Scientist: The target is a rubrerythrin diiron-binding domain-containing protein from Clostridiaceae, possibly just one domain of it.

Its sequence is: MAIQFDGSKLLQTIIRNEAKVAEFYSNLAAQMEEGKGKKIFESLAQDELKHEKIYTGLLNRLPDEGRLELTEDDASYIALLIETDIFSQSDDVLTKIQGKFSKEDALHIAEKIERDAILYINELKLLFPELAPDEINIVLAEEKKHLRMVLSKEADASVKLLGL

The starting minibinder is: SIEEEIRQQRRKIRRFVKDAKRYIRRAKAEIDELFDSGDDDAADDLWDRVIDVEIEFRRRYKRMLVRLRELEEAAQ

Predicted structure:
Amino acid sequence: MAIQFDGSKLLQTIIRNEAKVAEFYSNLAAQMEEGKGKKIFESLAQDELKHEKIYTGLLNRLPDEGRLELTEDDASYIALLIETDIFSQSDDVLTKIQGKFSKEDALHIAEKIERDAILYINELKLLFPELAPDEINIVLAEEKKHLRMVLSKEADASVKLLGL
Amino acid sequence: SIEEEIRQQRRKIRRFVKDAKRYIRRAKAEIDELFDSGDDDAADDLWDRVIDVEIEFRRRYKRMLVRLRELEEAAQ
Repeated sequence: MAIQFDGSKLLQTIIRNEAKVAEFYSNLAAQMEEGKGKKIFESLAQDELKHEKIYTGLLNRLPDEGRLELTEDDASYIALLIETDIFSQSDDVLTKIQGKFSKEDALHIAEKIERDAILYINELKLLFPELAPDEINIVLAEEKKHLRMVLSKEADASVKLLGL
Repeated sequence: SIEEEIRQQRRKIRRFVKDAKRYIRRAKAEIDELFDSGDDDAADDLWDRVIDVEIEFRRRYKRMLVRLRELEEAAQ
């Protein structure tokens, strides 16, 4: 049975997340000594601000103001993604970064952030296949590059499937 | 029964996670081997494909959680 779903909520979540990810990377860079590591996180922060602007510009381009007819399963799945998002919790990562982070802890958090960003982009593409596909594919490629960069820095790149 | 369906869904989830982790471990080992042999382009290509597979695994996993939640709510 198909139900009405507000698909703009996914895009709004993505926009909020890009802003928070940029803040996360900026705060990490601010805690680091000058060097390549600091420059990497500064660059990641700038990329996420660029992504935020891209997605914000898409809000007014959603077909039918983001209204979708979804199956109950698809609507429940998207609702679960939004409900359990790492930035939707009261004890989110921005609150945690106020304390000392080990480099390894910061990299694990970054890995989770980048994997979630890629997941959300793919869901957005499925829901709105005609919404700026070239721009969204560029963002997707950049987030995959971010994930590979983060994984290359981890001392133990253990397999992480978010089976939370 | 609803209770049996919940048990079956939990078993499905455990088997899926085990299989997904096994695949990812093997894929990462292959990626590492390609880098070690200097075939960096092939390693990057495989890594990109593995990321796509990981995303599909996470999508399926989260959908299995939705089903489990629905069963648990129906049991109340």

Where do they meet?

Colleague: The binder's second helix lies against target helices bearing Tyr77, several leucines and many charged residues, while its first helix reaches the target's tail. All structures and outcomes here are predictions, untested by experiment.

Scientist: Does changing binder aspartate 52 to serine, arginine 58 to lysine and arginine 63 to glutamine improve or worsen binding?

Colleague: It greatly worsens predicted binding. The original residues, all on the second helix, form salt bridges with target Lys144, Asp116 and Asp74, respectively. The variant has no reliable placement, and the blame can't be divided.

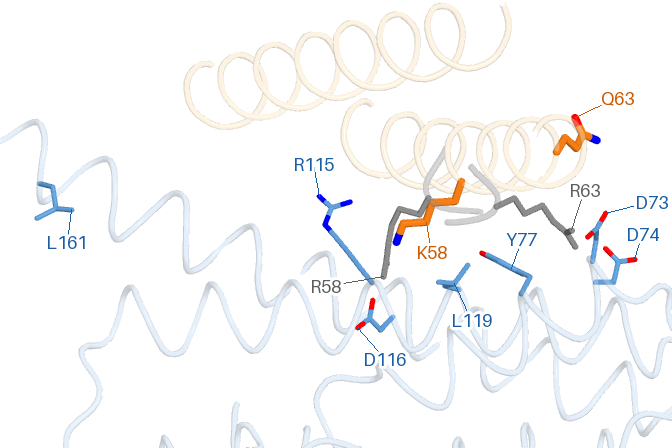
Arginine 58 to lysine and arginine 63 to glutamine, with old side chains gray, new ones orange, and target residues including Asp74 and Asp116 blue. These views use one predicted model apiece and draw its polar contacts as dashes; the description keeps to bonds found in a majority of the models.

Scientist: Does lysine 62 to tyrosine help or hurt?

Colleague: It helps greatly in the prediction, giving a new parent sequence, the design that later changes build on. Tyrosine keeps lysine's contacts with target Tyr77, Leu81 and Leu119 and adds Leu80. Its ring probably suits this hydrophobic patch better than a charged chain.

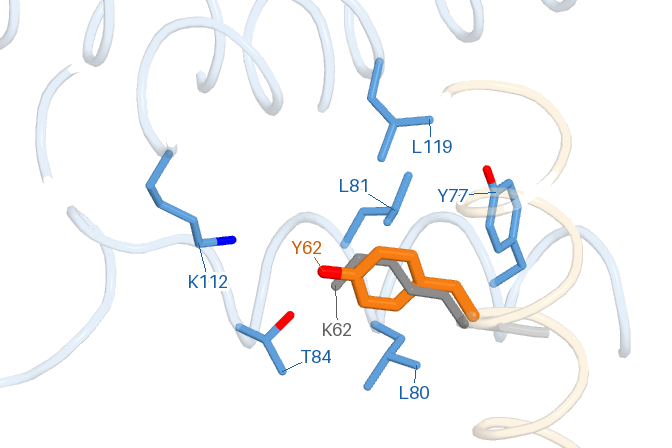
Lysine 62 to tyrosine, with target Tyr77, Leu80, Leu81 and Leu119.

Scientist: Is aspartate 48 to asparagine good or bad news?

Colleague: Bad: predicted binding suffers. A salt bridge with target Arg148 becomes a hydrogen bond, presumably a weaker attraction.

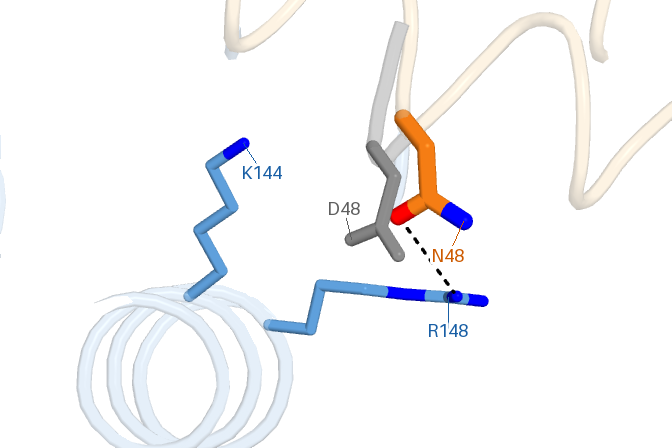
Aspartate 48 to asparagine, with target Lys144 and Arg148.

Scientist: Does aspartate 52 to glutamate improve or worsen things?

Colleague: It worsens modelled binding. Both acids pair with target Lys144, but binder Ile55 loses target Leu119. The longer chain may shift the nearby packing.

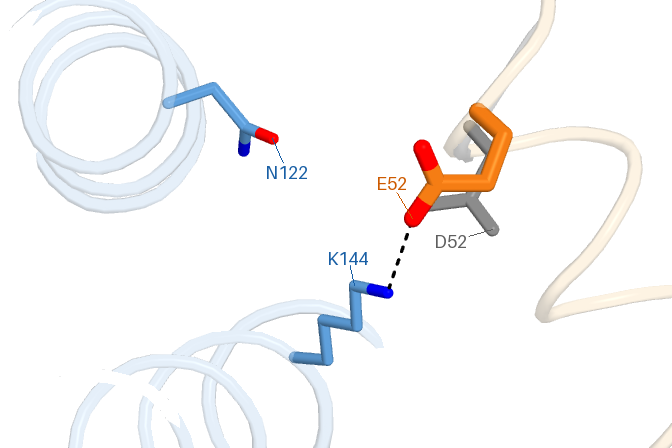
Aspartate 52 to glutamate, with target Asn122 and Lys144.

Scientist: Do arginine 59 to lysine and tyrosine 62 to tryptophan help or hurt?

Colleague: Together they hurt predicted binding. Lysine keeps the salt bridge to target Glu123, but tryptophan loses target Leu81 and Leu119, and binder Arg58 loses its bridge to target Asp116. The larger ring may fit poorly, though this trial doesn't isolate it.

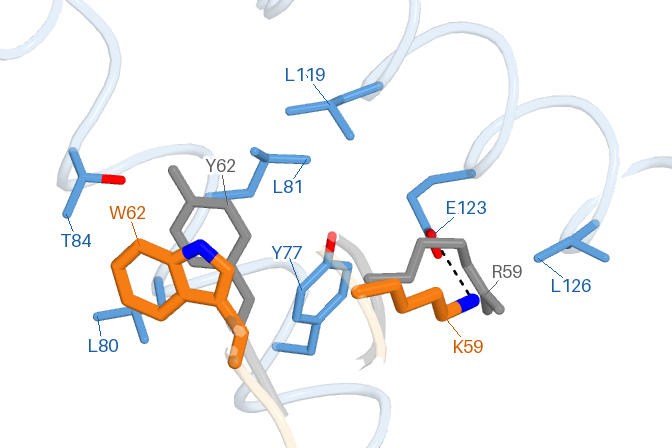
Arginine 59 to lysine and tyrosine 62 to tryptophan, with target Tyr77, Leu80 and Glu123.

Scientist: What's the news on arginine 58 to glutamine?

Colleague: Computed binding falls. Glutamine avoids arginine's closeness to positive target Lys112 and rests against target Arg115, Leu119 and Leu162. However, it gives up backbone hydrogen bonds and reduces the salt bridge with target Asp116 to a hydrogen bond, which may outweigh that relief.

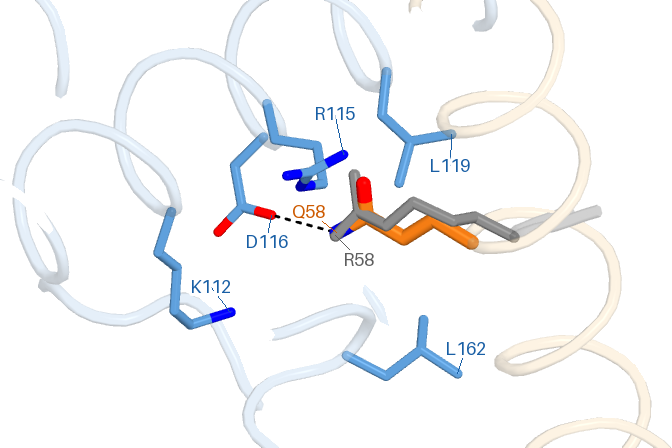
Arginine 58 to glutamine, with target Lys112, Arg115 and Asp116.

Scientist: Can you tell me whether tyrosine 62 to glutamate improves or worsens binding?

Colleague: It's predicted to worsen it sharply. Glutamate retains target Tyr77 but loses the leucines, probably because a carboxylate is poorly suited to their nonpolar surface.

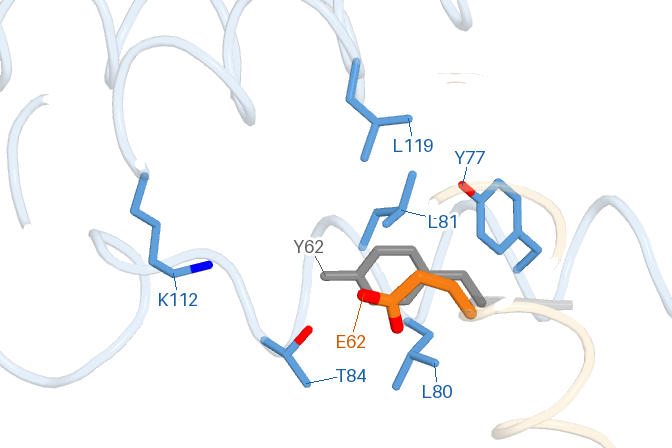
Tyrosine 62 to glutamate, with target Tyr77, Leu80, Leu81 and Leu119.

Scientist: Do tyrosine 61 to valine, tyrosine 62 to leucine and arginine 63 to phenylalanine help or hurt?

Colleague: They hurt in the prediction. Valine contacts target Leu162 instead of Leu164, leucine misses target Leu119, and phenylalanine keeps target Tyr77 but cannot form the salt bridge to Asp74. Hydrophobicity alone seems insufficient.

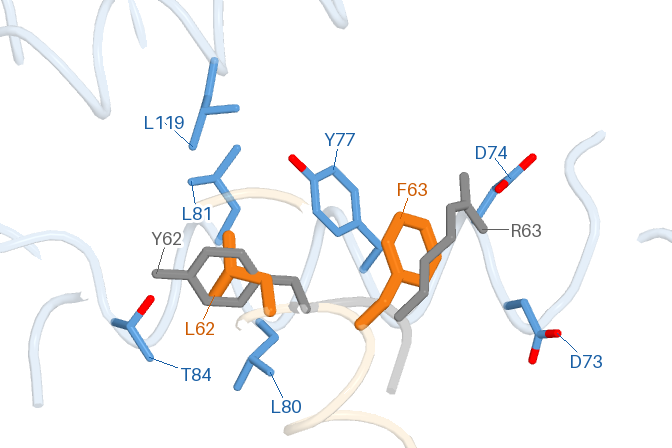
Tyrosine 62 to leucine and arginine 63 to phenylalanine, with target Asp74, Tyr77 and Leu119.

Scientist: Are isoleucine 51 to proline, arginine 58 to valine and glutamate 70 to leucine good or bad news?

Colleague: Bad: expected binding drops. Proline loses target Ile118 and Lys144 and may distort the helix, while valine forfeits the bridge to target Asp116. Leucine removes a like charge near target Asp73 but only grazes the surface.

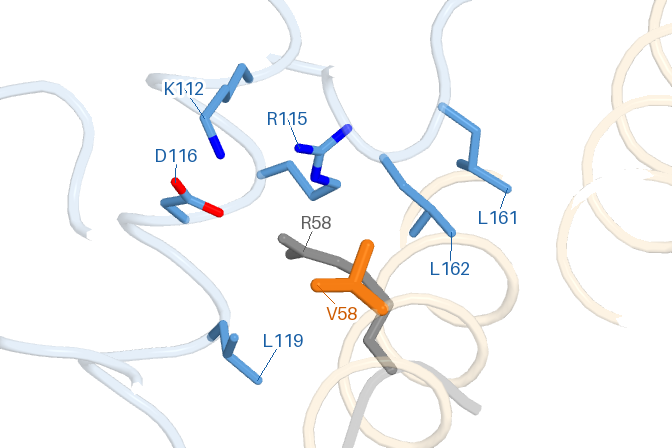
Arginine 58 to valine, with target Arg115, Asp116 and Leu162.

Scientist: Does glutamate 54 to glutamine improve or worsen binding?

Colleague: It greatly worsens predicted binding. Glutamine still touches target Arg115, but the salt bridge disappears, as does a hydrogen bond to the backbone of target Leu162. These side chains are similar in size, so charge probably matters.

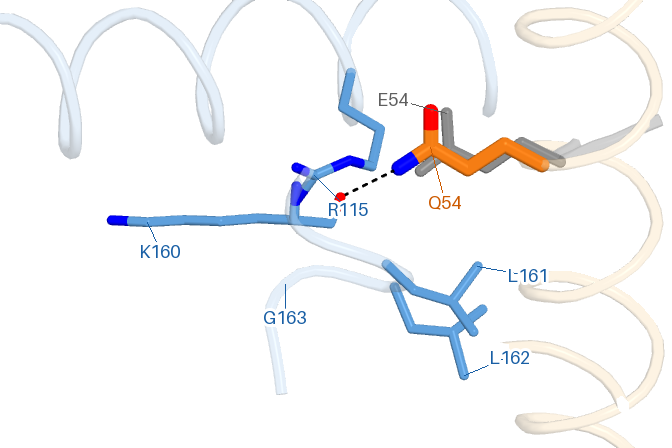
Glutamate 54 to glutamine, with target Arg115 and Leu162.

Scientist: Do arginine 49 to alanine and arginine 58 to methionine help or hurt?

Colleague: They help modelled binding, and both enter the parent sequence. Position 49 has no lasting target contact either way. Methionine lies against target Arg115, Leu119 and Leu162, shedding both the Asp116 bridge and the like charge near Lys112. Glutamine touches those same residues, so a nonpolar chain may suit them better, but alanine could also contribute.

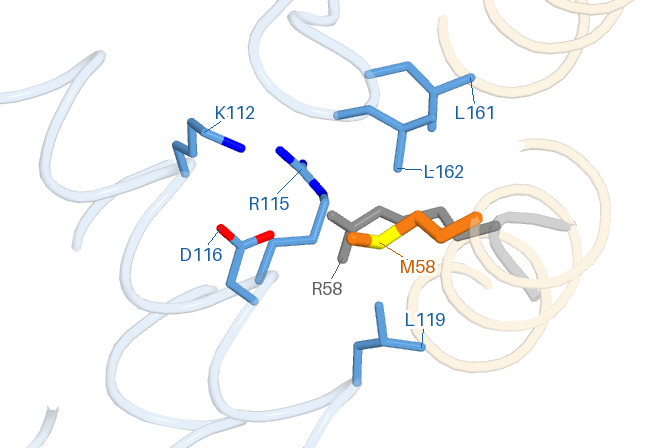
Arginine 58 to methionine, with target Arg115, Leu119 and Leu162.

Scientist: What's the news on isoleucine 55 to phenylalanine with arginine 69 to valine?

Colleague: Predicted binding suffers badly. Phenylalanine keeps target Leu119 but trades Ile118 for polar Asn122, and valine abandons the salt bridge to target Glu83. Either could be responsible.

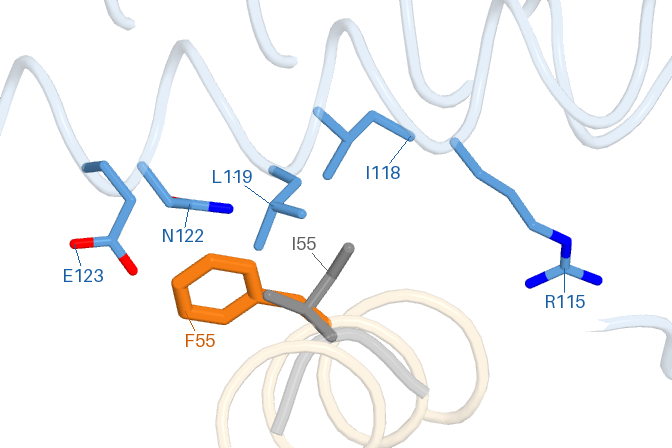
Isoleucine 55 to phenylalanine, with target Ile118, Leu119 and Asn122.

Scientist: Does glutamate 70 to lysine improve or worsen binding?

Colleague: Neither; the prediction looks neutral, so the parent sequence stays. A like-charge pairing with target Asp73 becomes a salt bridge, while binder Arg63 loses its packing against target Asp74. An added bridge needn't bring a net gain.

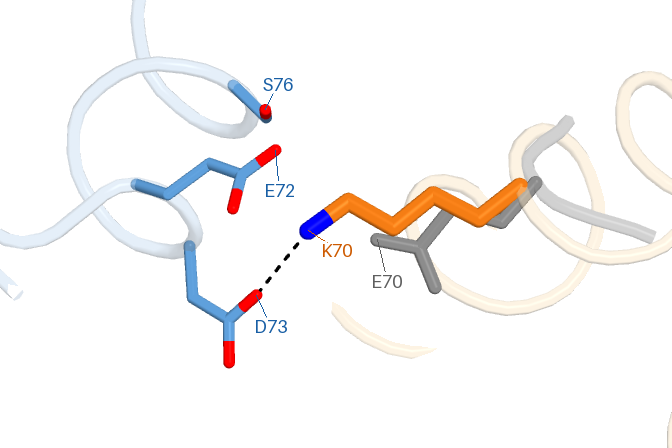
Glutamate 70 to lysine, with target Glu72, Asp73 and Ser76.

Scientist: Do lysine 28 to leucine, aspartate 44 to leucine and aspartate 48 to asparagine help or hurt?

Colleague: They help predicted binding, and all join the parent sequence. Position 28, on the first helix, leaves target Val159 and just brushes Leu161. Both aspartates' bridges to target Arg148 go, but binder Leu44 lies against that arginine, Asn48 hydrogen-bonds to it, and Ile51 gains contact with it. Asparagine alone fares worse in its earlier trial, so the benefit probably depends on the accompanying changes.

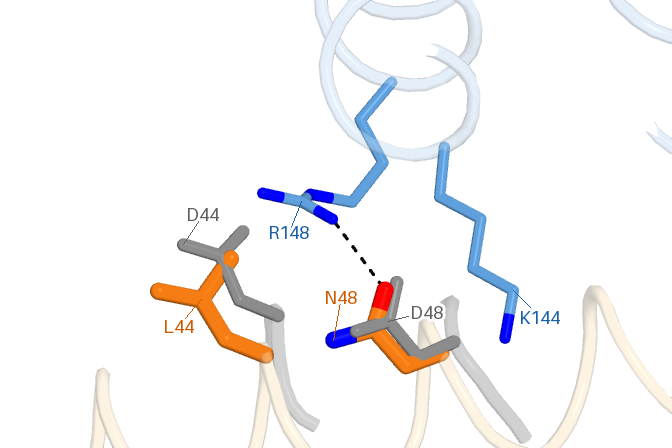
Aspartate 44 to leucine and aspartate 48 to asparagine, with target Lys144 and Arg148.

Scientist: Is methionine 58 to phenylalanine good or bad news?

Colleague: Bad: computed binding falls steeply. The ring keeps target Arg115 but loses Leu162, perhaps because it cannot flex as methionine does.

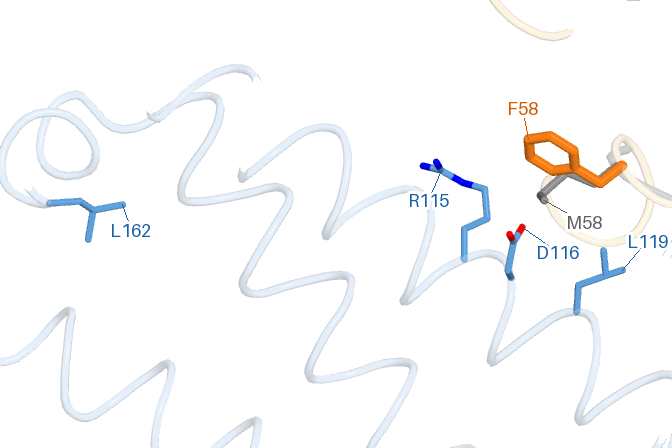
Methionine 58 to phenylalanine, with target Arg115 and Leu162.

Scientist: Do lysine 21 to alanine and arginine 63 to valine improve or worsen binding?

Colleague: They worsen it greatly in the prediction. On the first helix, lysine lies along target Leu161 and Leu162, whereas alanine scarcely reaches Leu161. Valine loses arginine's hold on target Asp74 and Tyr77. Both replacements may be too short.

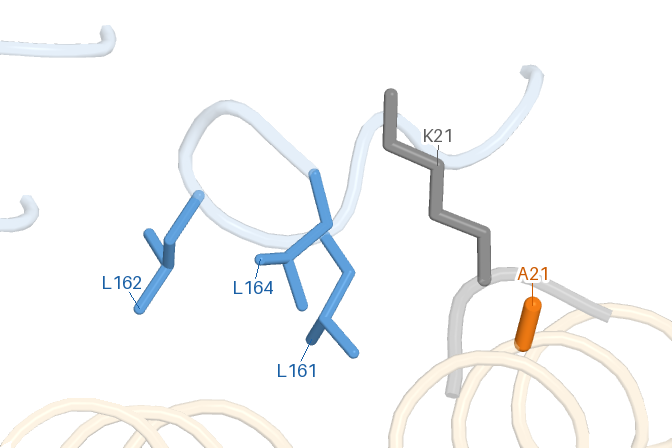
Lysine 21 to alanine, with target Leu161, Leu162 and Leu164.

Scientist: Does leucine 65 to phenylalanine help or hurt?

Colleague: It hurts modelled binding severely. Both residues contact target Leu80, and although binder Arg63 loses packing against target Asp74, the contacts don't explain so large a drop.

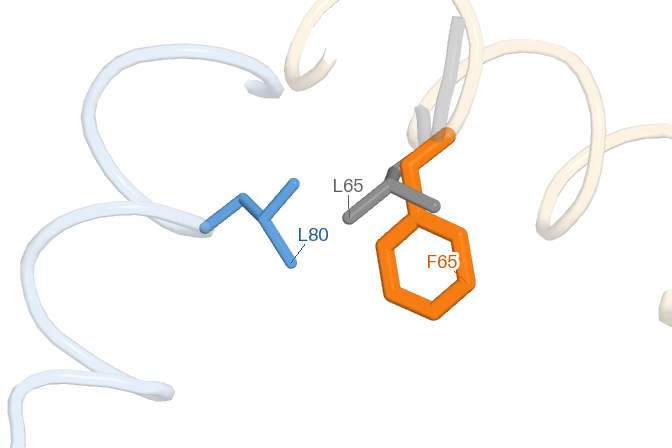
Leucine 65 to phenylalanine, with target Leu80.

Scientist: Which design comes out best?

Colleague: The one carrying Leu28, Leu44, Asn48, Ala49, Met58 and Tyr62. It has a confidently modelled interface and is predicted to be far better than the start.

Its sequence is: SIEEEIRQQRRKIRRFVKDAKRYIRRALAEIDELFDSGDDDAALDLWNAVIDVEIEFMRRYYRMLVRLRELEEAAQ

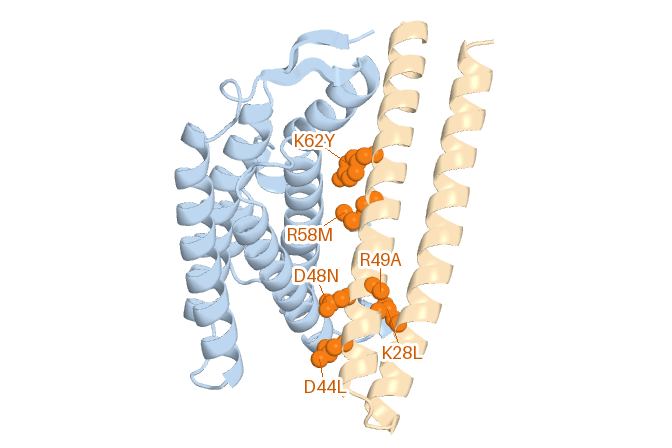
The final complex, with the target pale blue, the binder pale orange and side chains that differ from the start as orange spheres.

Scientist: So what does this target want from a binder?

Colleague: The predictions favor well-fitted packing along the binder's second helix: Tyr62 on the target's Tyr77 and leucine patch, flexible Met58 against target Arg115 and Leu162, and Ile51 and Ile55 on target Leu147 and Ile118, respectively. Binder Leu44, Trp47 and Asn48 gather around target Arg148, while the first helix's long Lys21 meets the target's tail.

They also favor binder acids at 54 and 52, facing target Arg115 and Lys144. Binder arginines at 59, 63 and 69 pair with target Glu123, Asp74 and Glu83, though their support comes only from combined changes. The predictions argue against charge at 62, neutralizing 54, lengthening 52, and phenylalanine at 58 or 65.